Student: The target is an Activator of Hsp90 ATPase 1 family protein from Beijerinckiaceae: MTDVAGERSIVVEGMLIQRPELVWRVLTEADLIARWFMPNDFEAEPGQTFTFRSGPVGDWDGLSQGEVLEAEPYWRLRYSWRGGSHNLPGFGRYIDTVLTWTLSPLPNGTHVRLEHSGFTDDSAPVFEIMNSENGWQAVINRFAKVVNEVAEDE

The starting nanobody is: DVQLVESGGGLVQAGGSLRLSCAASGFTSNPPLMYWGRQAPGKGREWVSGIIGSSGRAYYADSVKGRFTISRDNAKNTLYLQMNNLKPEDTALYYCARLGDLMLGEQYWGQGTQVTVSS

In silico complex, binder last:
Amino acid sequence: MTDVAGERSIVVEGMLIQRPELVWRVLTEADLIARWFMPNDFEAEPGQTFTFRSGPVGDWDGLSQGEVLEAEPYWRLRYSWRGGSHNLPGFGRYIDTVLTWTLSPLPNGTHVRLEHSGFTDDSAPVFEIMNSENGWQAVINRFAKVVNEVAEDE
Amino acid sequence: DVQLVESGGGLVQAGGSLRLSCAASGFTSNPPLMYWGRQAPGKGREWVSGIIGSSGRAYYADSVKGRFTISRDNAKNTLYLQMNNLKPEDTALYYCARLGDLMLGEQYWGQGTQVTVSS
């Protein structure tokens, strides 16, 4: 549990039959990230900054930014994620959050855990959407599909 | 095939009311978010009101709060915007939008319906 004094987290998990090395590629390579998440210039190196691009909403141009905090191959990826607009009362509302991806090897594959932390009362509308069946759960399902596709192509 | 069609616009005097509709077809699941935007001549797009698919919670821009009400009818797959106490500055092309995917930025837009408020 990562809910501390006015902050909330979203946790989603998944099981994959592929090895952590392949899962890590899909998690960290910009072209593969774009297939399950967003167009981007991500590089999995601590201190690197990056931009994710989604569609515009109101006065928000759809761009969000982050910085890689941890990148331990085949195990841990953490990065900040900041974006949105303080002028939007609902979806697209500004967030200043952290994503933590943890990969754990299993005898028959890889366990994947995502924690998206740092939501406050101010960002509650974004938390609600991201915590719904159409949010991170849908994204994790799509992530798994891309991992399977890459495995079949190789 | 995915389609959003707005209707209900027109010419109305200041202080009047209109109800906009947005009929959706071709979608296989409930959207995570539906919203109304507007664009006045020579101005940028403005977010007006949105409704979250899972909770039904509604949000409004400050400029319309208390005057506009967003709602939906899931049986008819239709989004509504009730606009009361209309002002000349509400004149714009009103369009509905629906997110297909939150992360990929997949959005679907209608062509819009014109609302003109005369003083």

Where do they meet?

Tutor: Numbering each chain sequentially, nanobody CDR3 lies against target F37, F91, I129, M130, W136 and V139, beside the charged R142. CDR2 meets target E128 and I129. All structures and binding changes here are computed by a prediction model, not measured.

Student: What does the first step, D101Y+L104D, do?

Tutor: D101 forms a salt bridge with target R142, while L104 rests against R142 and hydrogen-bonds to target F37, backbone to backbone. The variant scores far below the start and cannot be placed reliably. Moving the negative charge may spoil both R142 contacts.

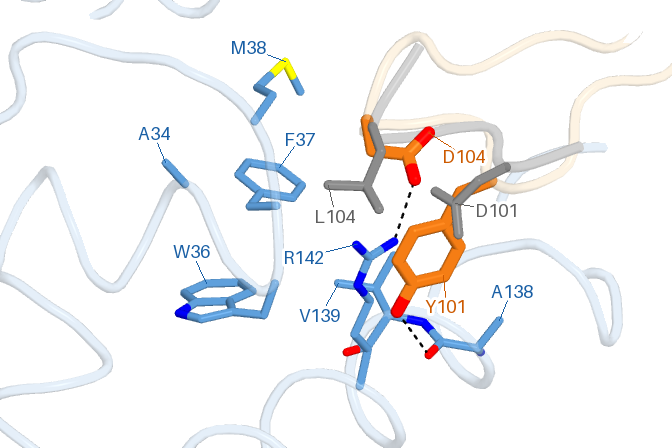
L104D+D101Y near target F37 and R142, with old side chains gray, new ones orange and target residues blue. Only one of the repeated predictions is pictured each time, with dashes for its possible hydrogen bonds; a bond that most other predictions lack is treated as absent in the text.

Student: And L102Y+Q107Y?

Tutor: L102 touches target F91 and I129, and Q107 hydrogen-bonds to the backbone of target P56. This is expected to be a weaker binder. Its pose is uncertain, and either tyrosine could be responsible.

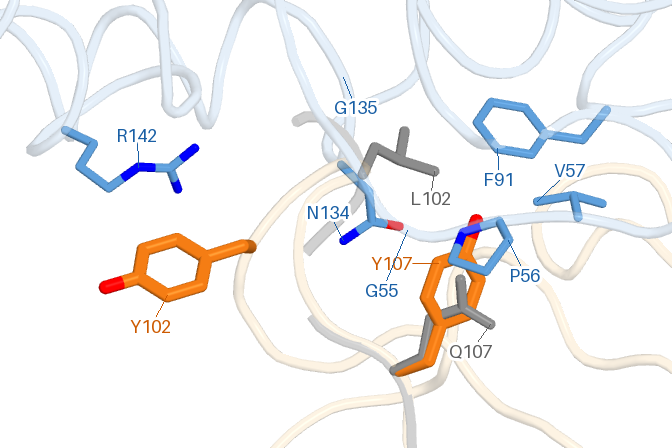
L102Y+Q107Y laid onto the earlier pose, near target P56 and F91.

Student: What about M103F?

Tutor: M103 nestles among target F37, M130, W136 and V139. Phenylalanine scores about level with it, so the start remains the current lead. The ring gains target M38 and W81 but loses W136, and binder Q107 loses its hydrogen bond, so the changes may cancel.

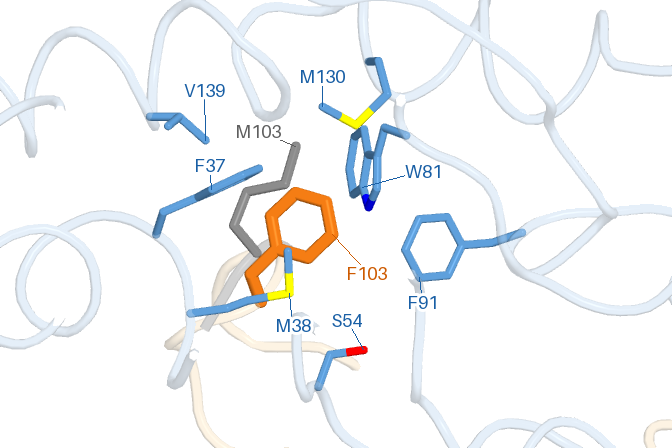
M103F among target F37, M38, W81 and M130.

Student: How does L33G+S55D+L102D+L104I fare?

Tutor: L33 and L102 share target F91, S55 hydrogen-bonds to target E128, and L104 meets target F37 and R142. The combination is expected to be a much weaker binder, with no dependable pose. Plausibly, one aspartate repels E128 and the other suits its hydrophobic surroundings poorly.

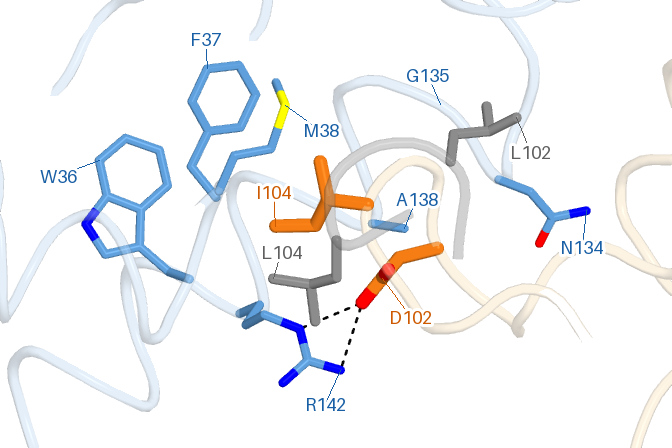
L104I+L102D near target F37, N134 and R142.

Student: What happens with P31N+I52Y?

Tutor: P31 grazes target N134, and I52 lies against target E128 and I129. This scores below the start, with an unsettled placement. Losing proline could loosen the loop, or tyrosine could crowd the target helix.

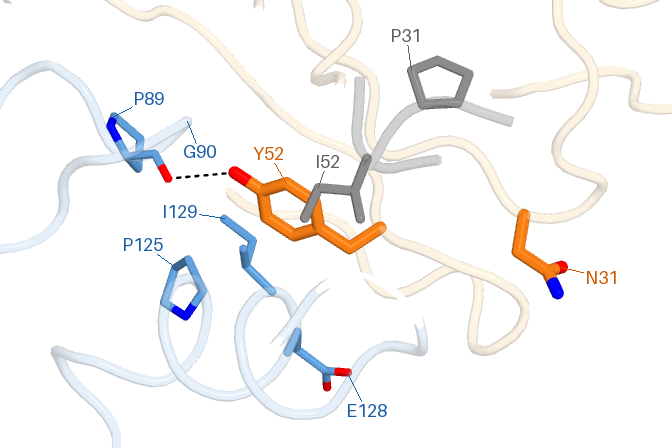
I52Y+P31N with target P125, E128 and I129.

Student: And S54K on the nanobody?

Tutor: That serine only brushes target E128 and S132. Lysine is expected to make a weaker binder, despite the nearby glutamate. No reliable pose emerges to explain why.

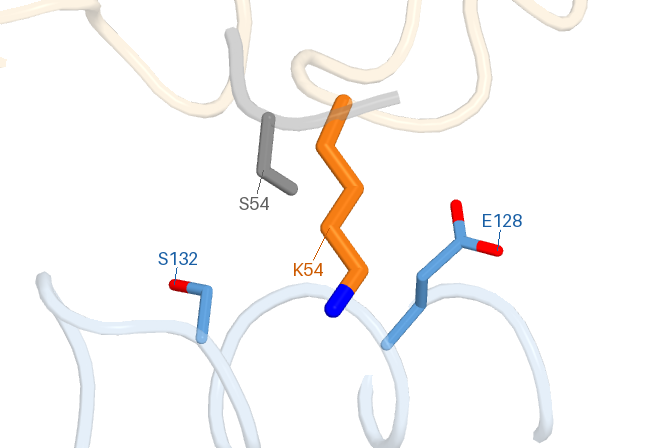
S54K beside target E128 and S132.

Student: What about I52N+R57V?

Tutor: I52 contacts target E128 and I129, and R57 forms a salt bridge with E128. The pair scores below the start and has no trustworthy pose. It gives up both a hydrophobic side chain and a charge partner, and either might matter.

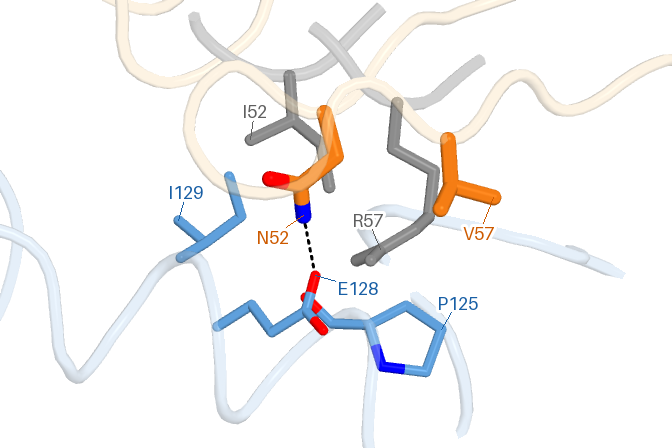
I52N+R57V near target P125, E128 and I129.

Student: What does G100V do?

Tutor: G100 has no consistent target contact. The variant scores above the start and becomes the current lead. Valine makes no steady contact either, but its neighbors shift: L99 and L102 leave target F91, L99 reaches target V57, and L102 meets target W60 and hydrogen-bonds through its backbone to target S54. Replacing flexible glycine may favor a different CDR3 shape.

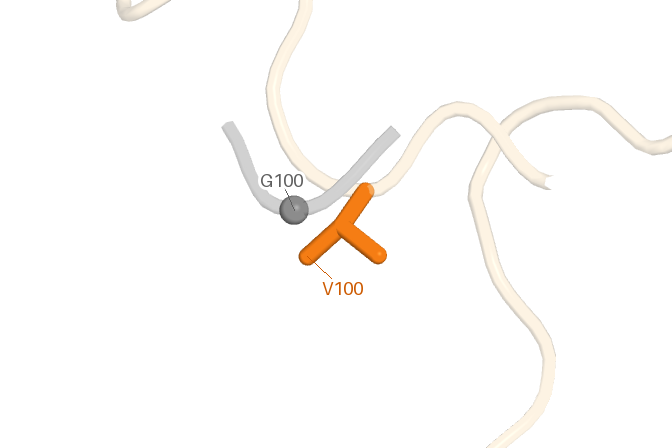
G100V, with no target residue close enough to draw.

Student: With V100 kept, what about N30L+P32Q+I52F+Q107Y?

Tutor: N30 skims target N134, P32 rests on it, I52 touches target P125, E128 and I129, and Q107 bonds to target P56. This scores far below the current lead. Larger side chains may crowd the interface, though the pose is too uncertain to tell.

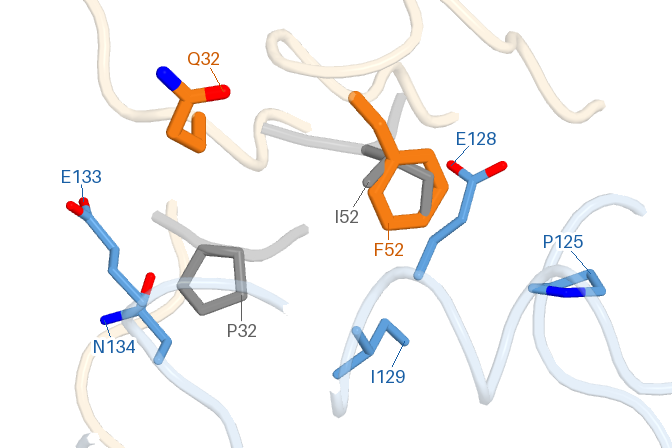
I52F+P32Q near target E128, I129 and N134.

Student: And M103F+L104R?

Tutor: M103 now touches target F37, M38, W81, M130, W136 and V139, while L104 leans on target R142. This is expected to be a stronger binder, and both mutations carry forward. F103 keeps those hydrophobic neighbors and adds target G135; R104 lies against R142 despite their like charges. The ring may fill the pocket better, but M103F alone makes little difference in the starting design, so the credit is unclear.

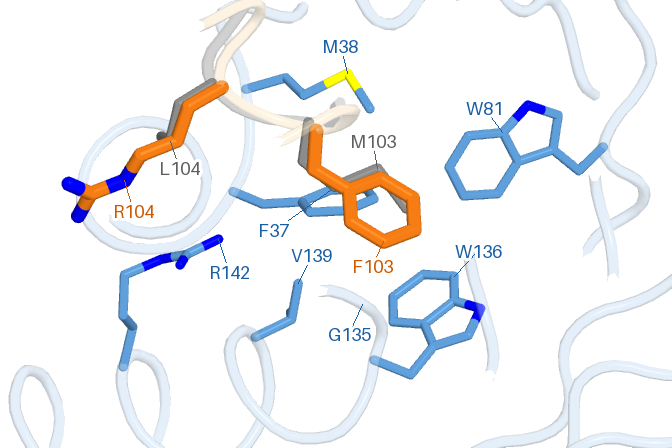
M103F+L104R with target F37, W81, W136 and R142.

Student: What follows from F103K?

Tutor: F103 occupies that aromatic and methionine-rich pocket. Lysine scores far below it, leaving no credible pose. The likely cost is burying a charge among nonpolar groups while losing the ring's packing.

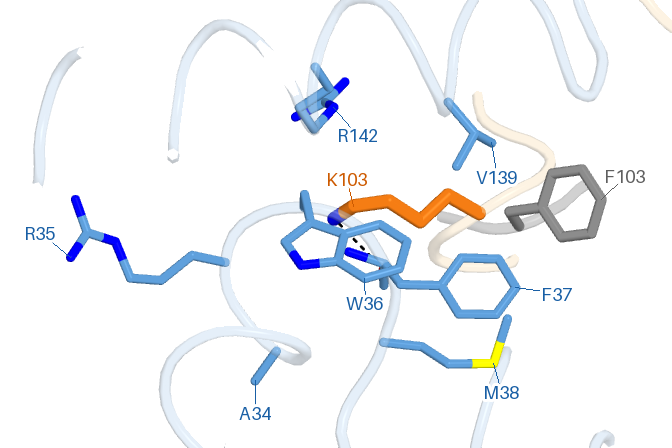
F103K near target F37, M38 and V139.

Student: How about L33F+Y35L+Y59R+V100Y?

Tutor: L33 touches target F91 and I129, Y35 hydrogen-bonds to target G58's backbone, Y59 meets target P125 and E128, and V100 grazes target N134. The result is expected to be a much weaker binder. F33 trades F91 for P125, L35 loses G58, R59 bonds to target D121's backbone, and Y100 makes only glancing contacts. Binder S55 also loses its E128 bond, suggesting a broadly shifted interface.

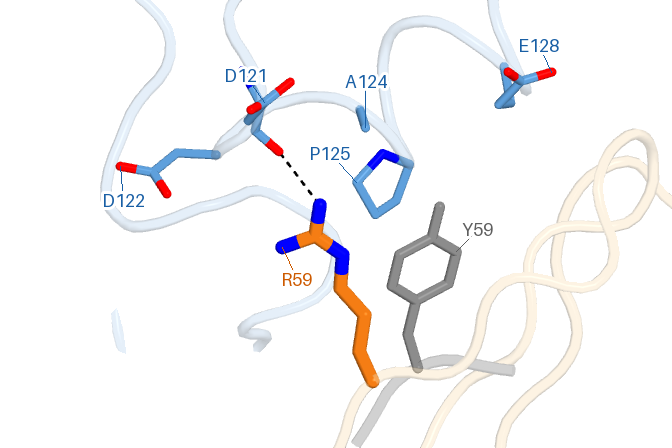
Y59R near target D121, P125 and E128.

Student: What does R104E do?

Tutor: R104 sits against the likewise positive target R142. Glutamate scores below the current lead, even though it keeps the packing and forms a salt bridge with R142. The contacts do not explain this result.

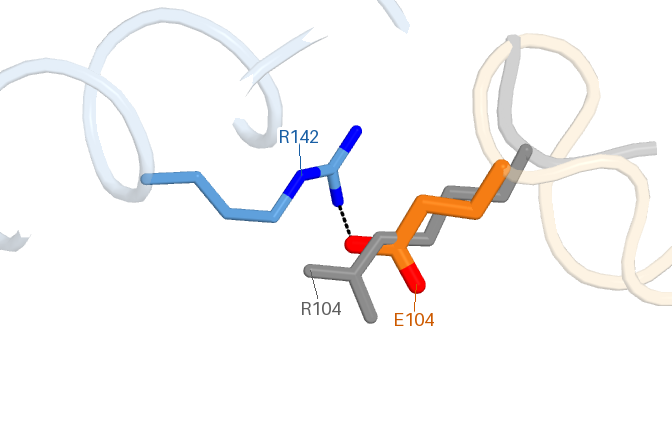
R104E beside target R142.

Student: And L33I+L102P+R104N+Q107L?

Tutor: L33 touches target F91 and I129; L102 contacts target W60, I129 and M130 and bonds through its backbone to target S54. R104 and Q107 meet target R142 and P56, respectively. This step scores far below the current lead, without a clear pose. Proline may distort CDR3, and leucine cannot make glutamine's side-chain hydrogen bond.

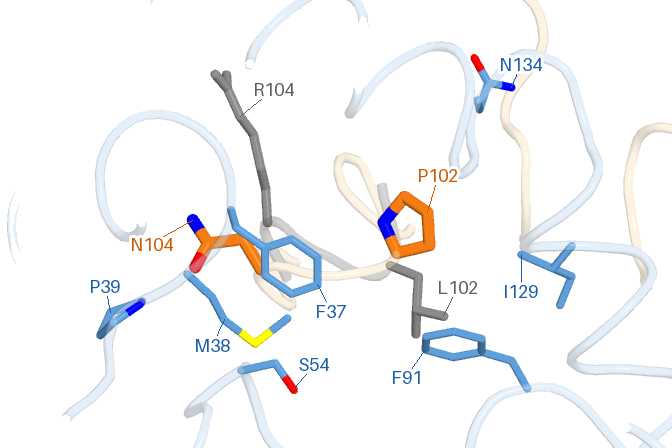
L102P+R104N near target F37, S54 and I129.

Student: What about P32A+I52L+S54R+L102F?

Tutor: P32 rests on target N134, I52 on target E128 and I129, and L102 on target W60, I129 and M130; binder S54 has no steady contact. This is expected to be a much stronger binder and becomes the current lead. F102 adds target V57, F91 and V126, L52 adds target P125, and R54 lies against E128. The backbones of A32, V100 and F102 now hydrogen-bond to N134, and those of R54 and S55 to E128, although binder R57 loses its salt bridge. Fuller packing and backbone bonding probably help, but no single mutation can take the credit.

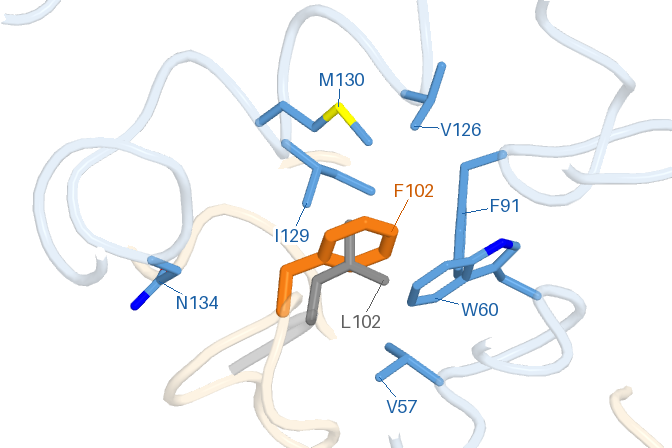
L102F among target V57, W60, F91, V126 and I129.

Student: And D101E on that design?

Tutor: D101 pairs with target R142. Glutamate scores about the same, so D101 stays. E101 keeps the salt bridge and also touches target A138, suggesting that either acid's length fits.

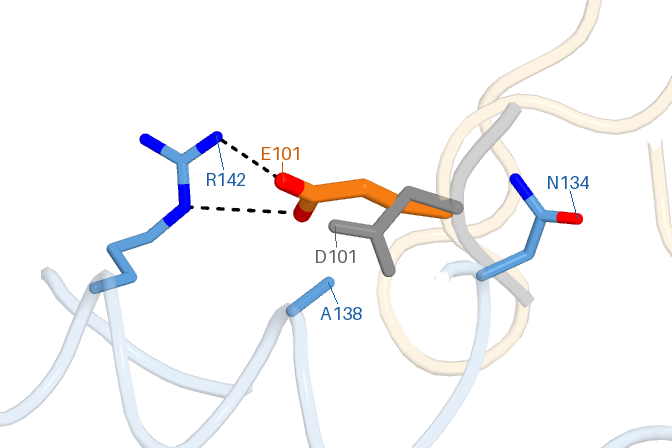
D101E near target A138 and R142.

Student: Which design comes out best overall?

Tutor: P32A+I52L+S54R+G100V+L102F+M103F+L104R scores far above the start, with a confidently predicted interface: DVQLVESGGGLVQAGGSLRLSCAASGFTSNPALMYWGRQAPGKGREWVSGILGRSGRAYYADSVKGRFTISRDNAKNTLYLQMNNLKPEDTALYYCARLVDFFRGEQYWGQGTQVTVSS

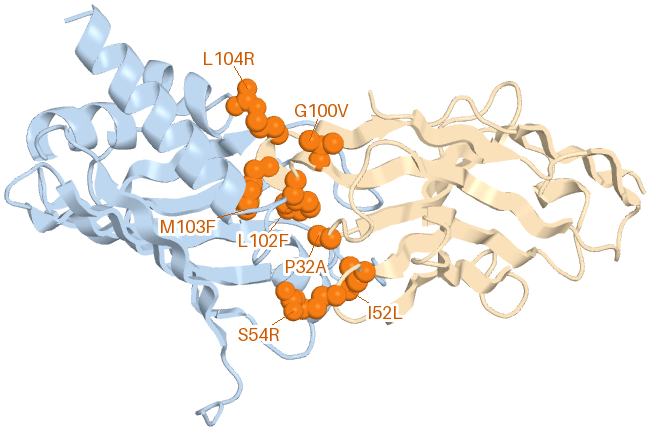
The final complex, with the target pale blue, the binder pale orange and side chains that differ from the start as orange spheres.

Student: So what does this target want from a binder?

Tutor: The predictions favor a hydrophobic CDR3 center: F102 against target W60, F91 and I129, and phenylalanine or methionine at 103 against target F37, M130 and V139. Beside these, they favor valine over glycine at 100, perhaps for loop shape, and accept either acid at 101 opposite target R142. At 104, arginine is preferred to glutamate, against simple charge matching.

Around that center, the favored design has small A32 at target N134, aliphatic L33 and L52 at target I129, and R54 and S55 bonding to target E128. Y35 and Q107 hydrogen-bond to the target backbone at G58 and P56.

The clearest thing to avoid is lysine at 103, and lysine at binder position 54 is also disfavored. Aspartate or proline at 102, aromatics at 52 and replacements for Q107 appear only in lower-scoring combinations, so those cautions are less certain.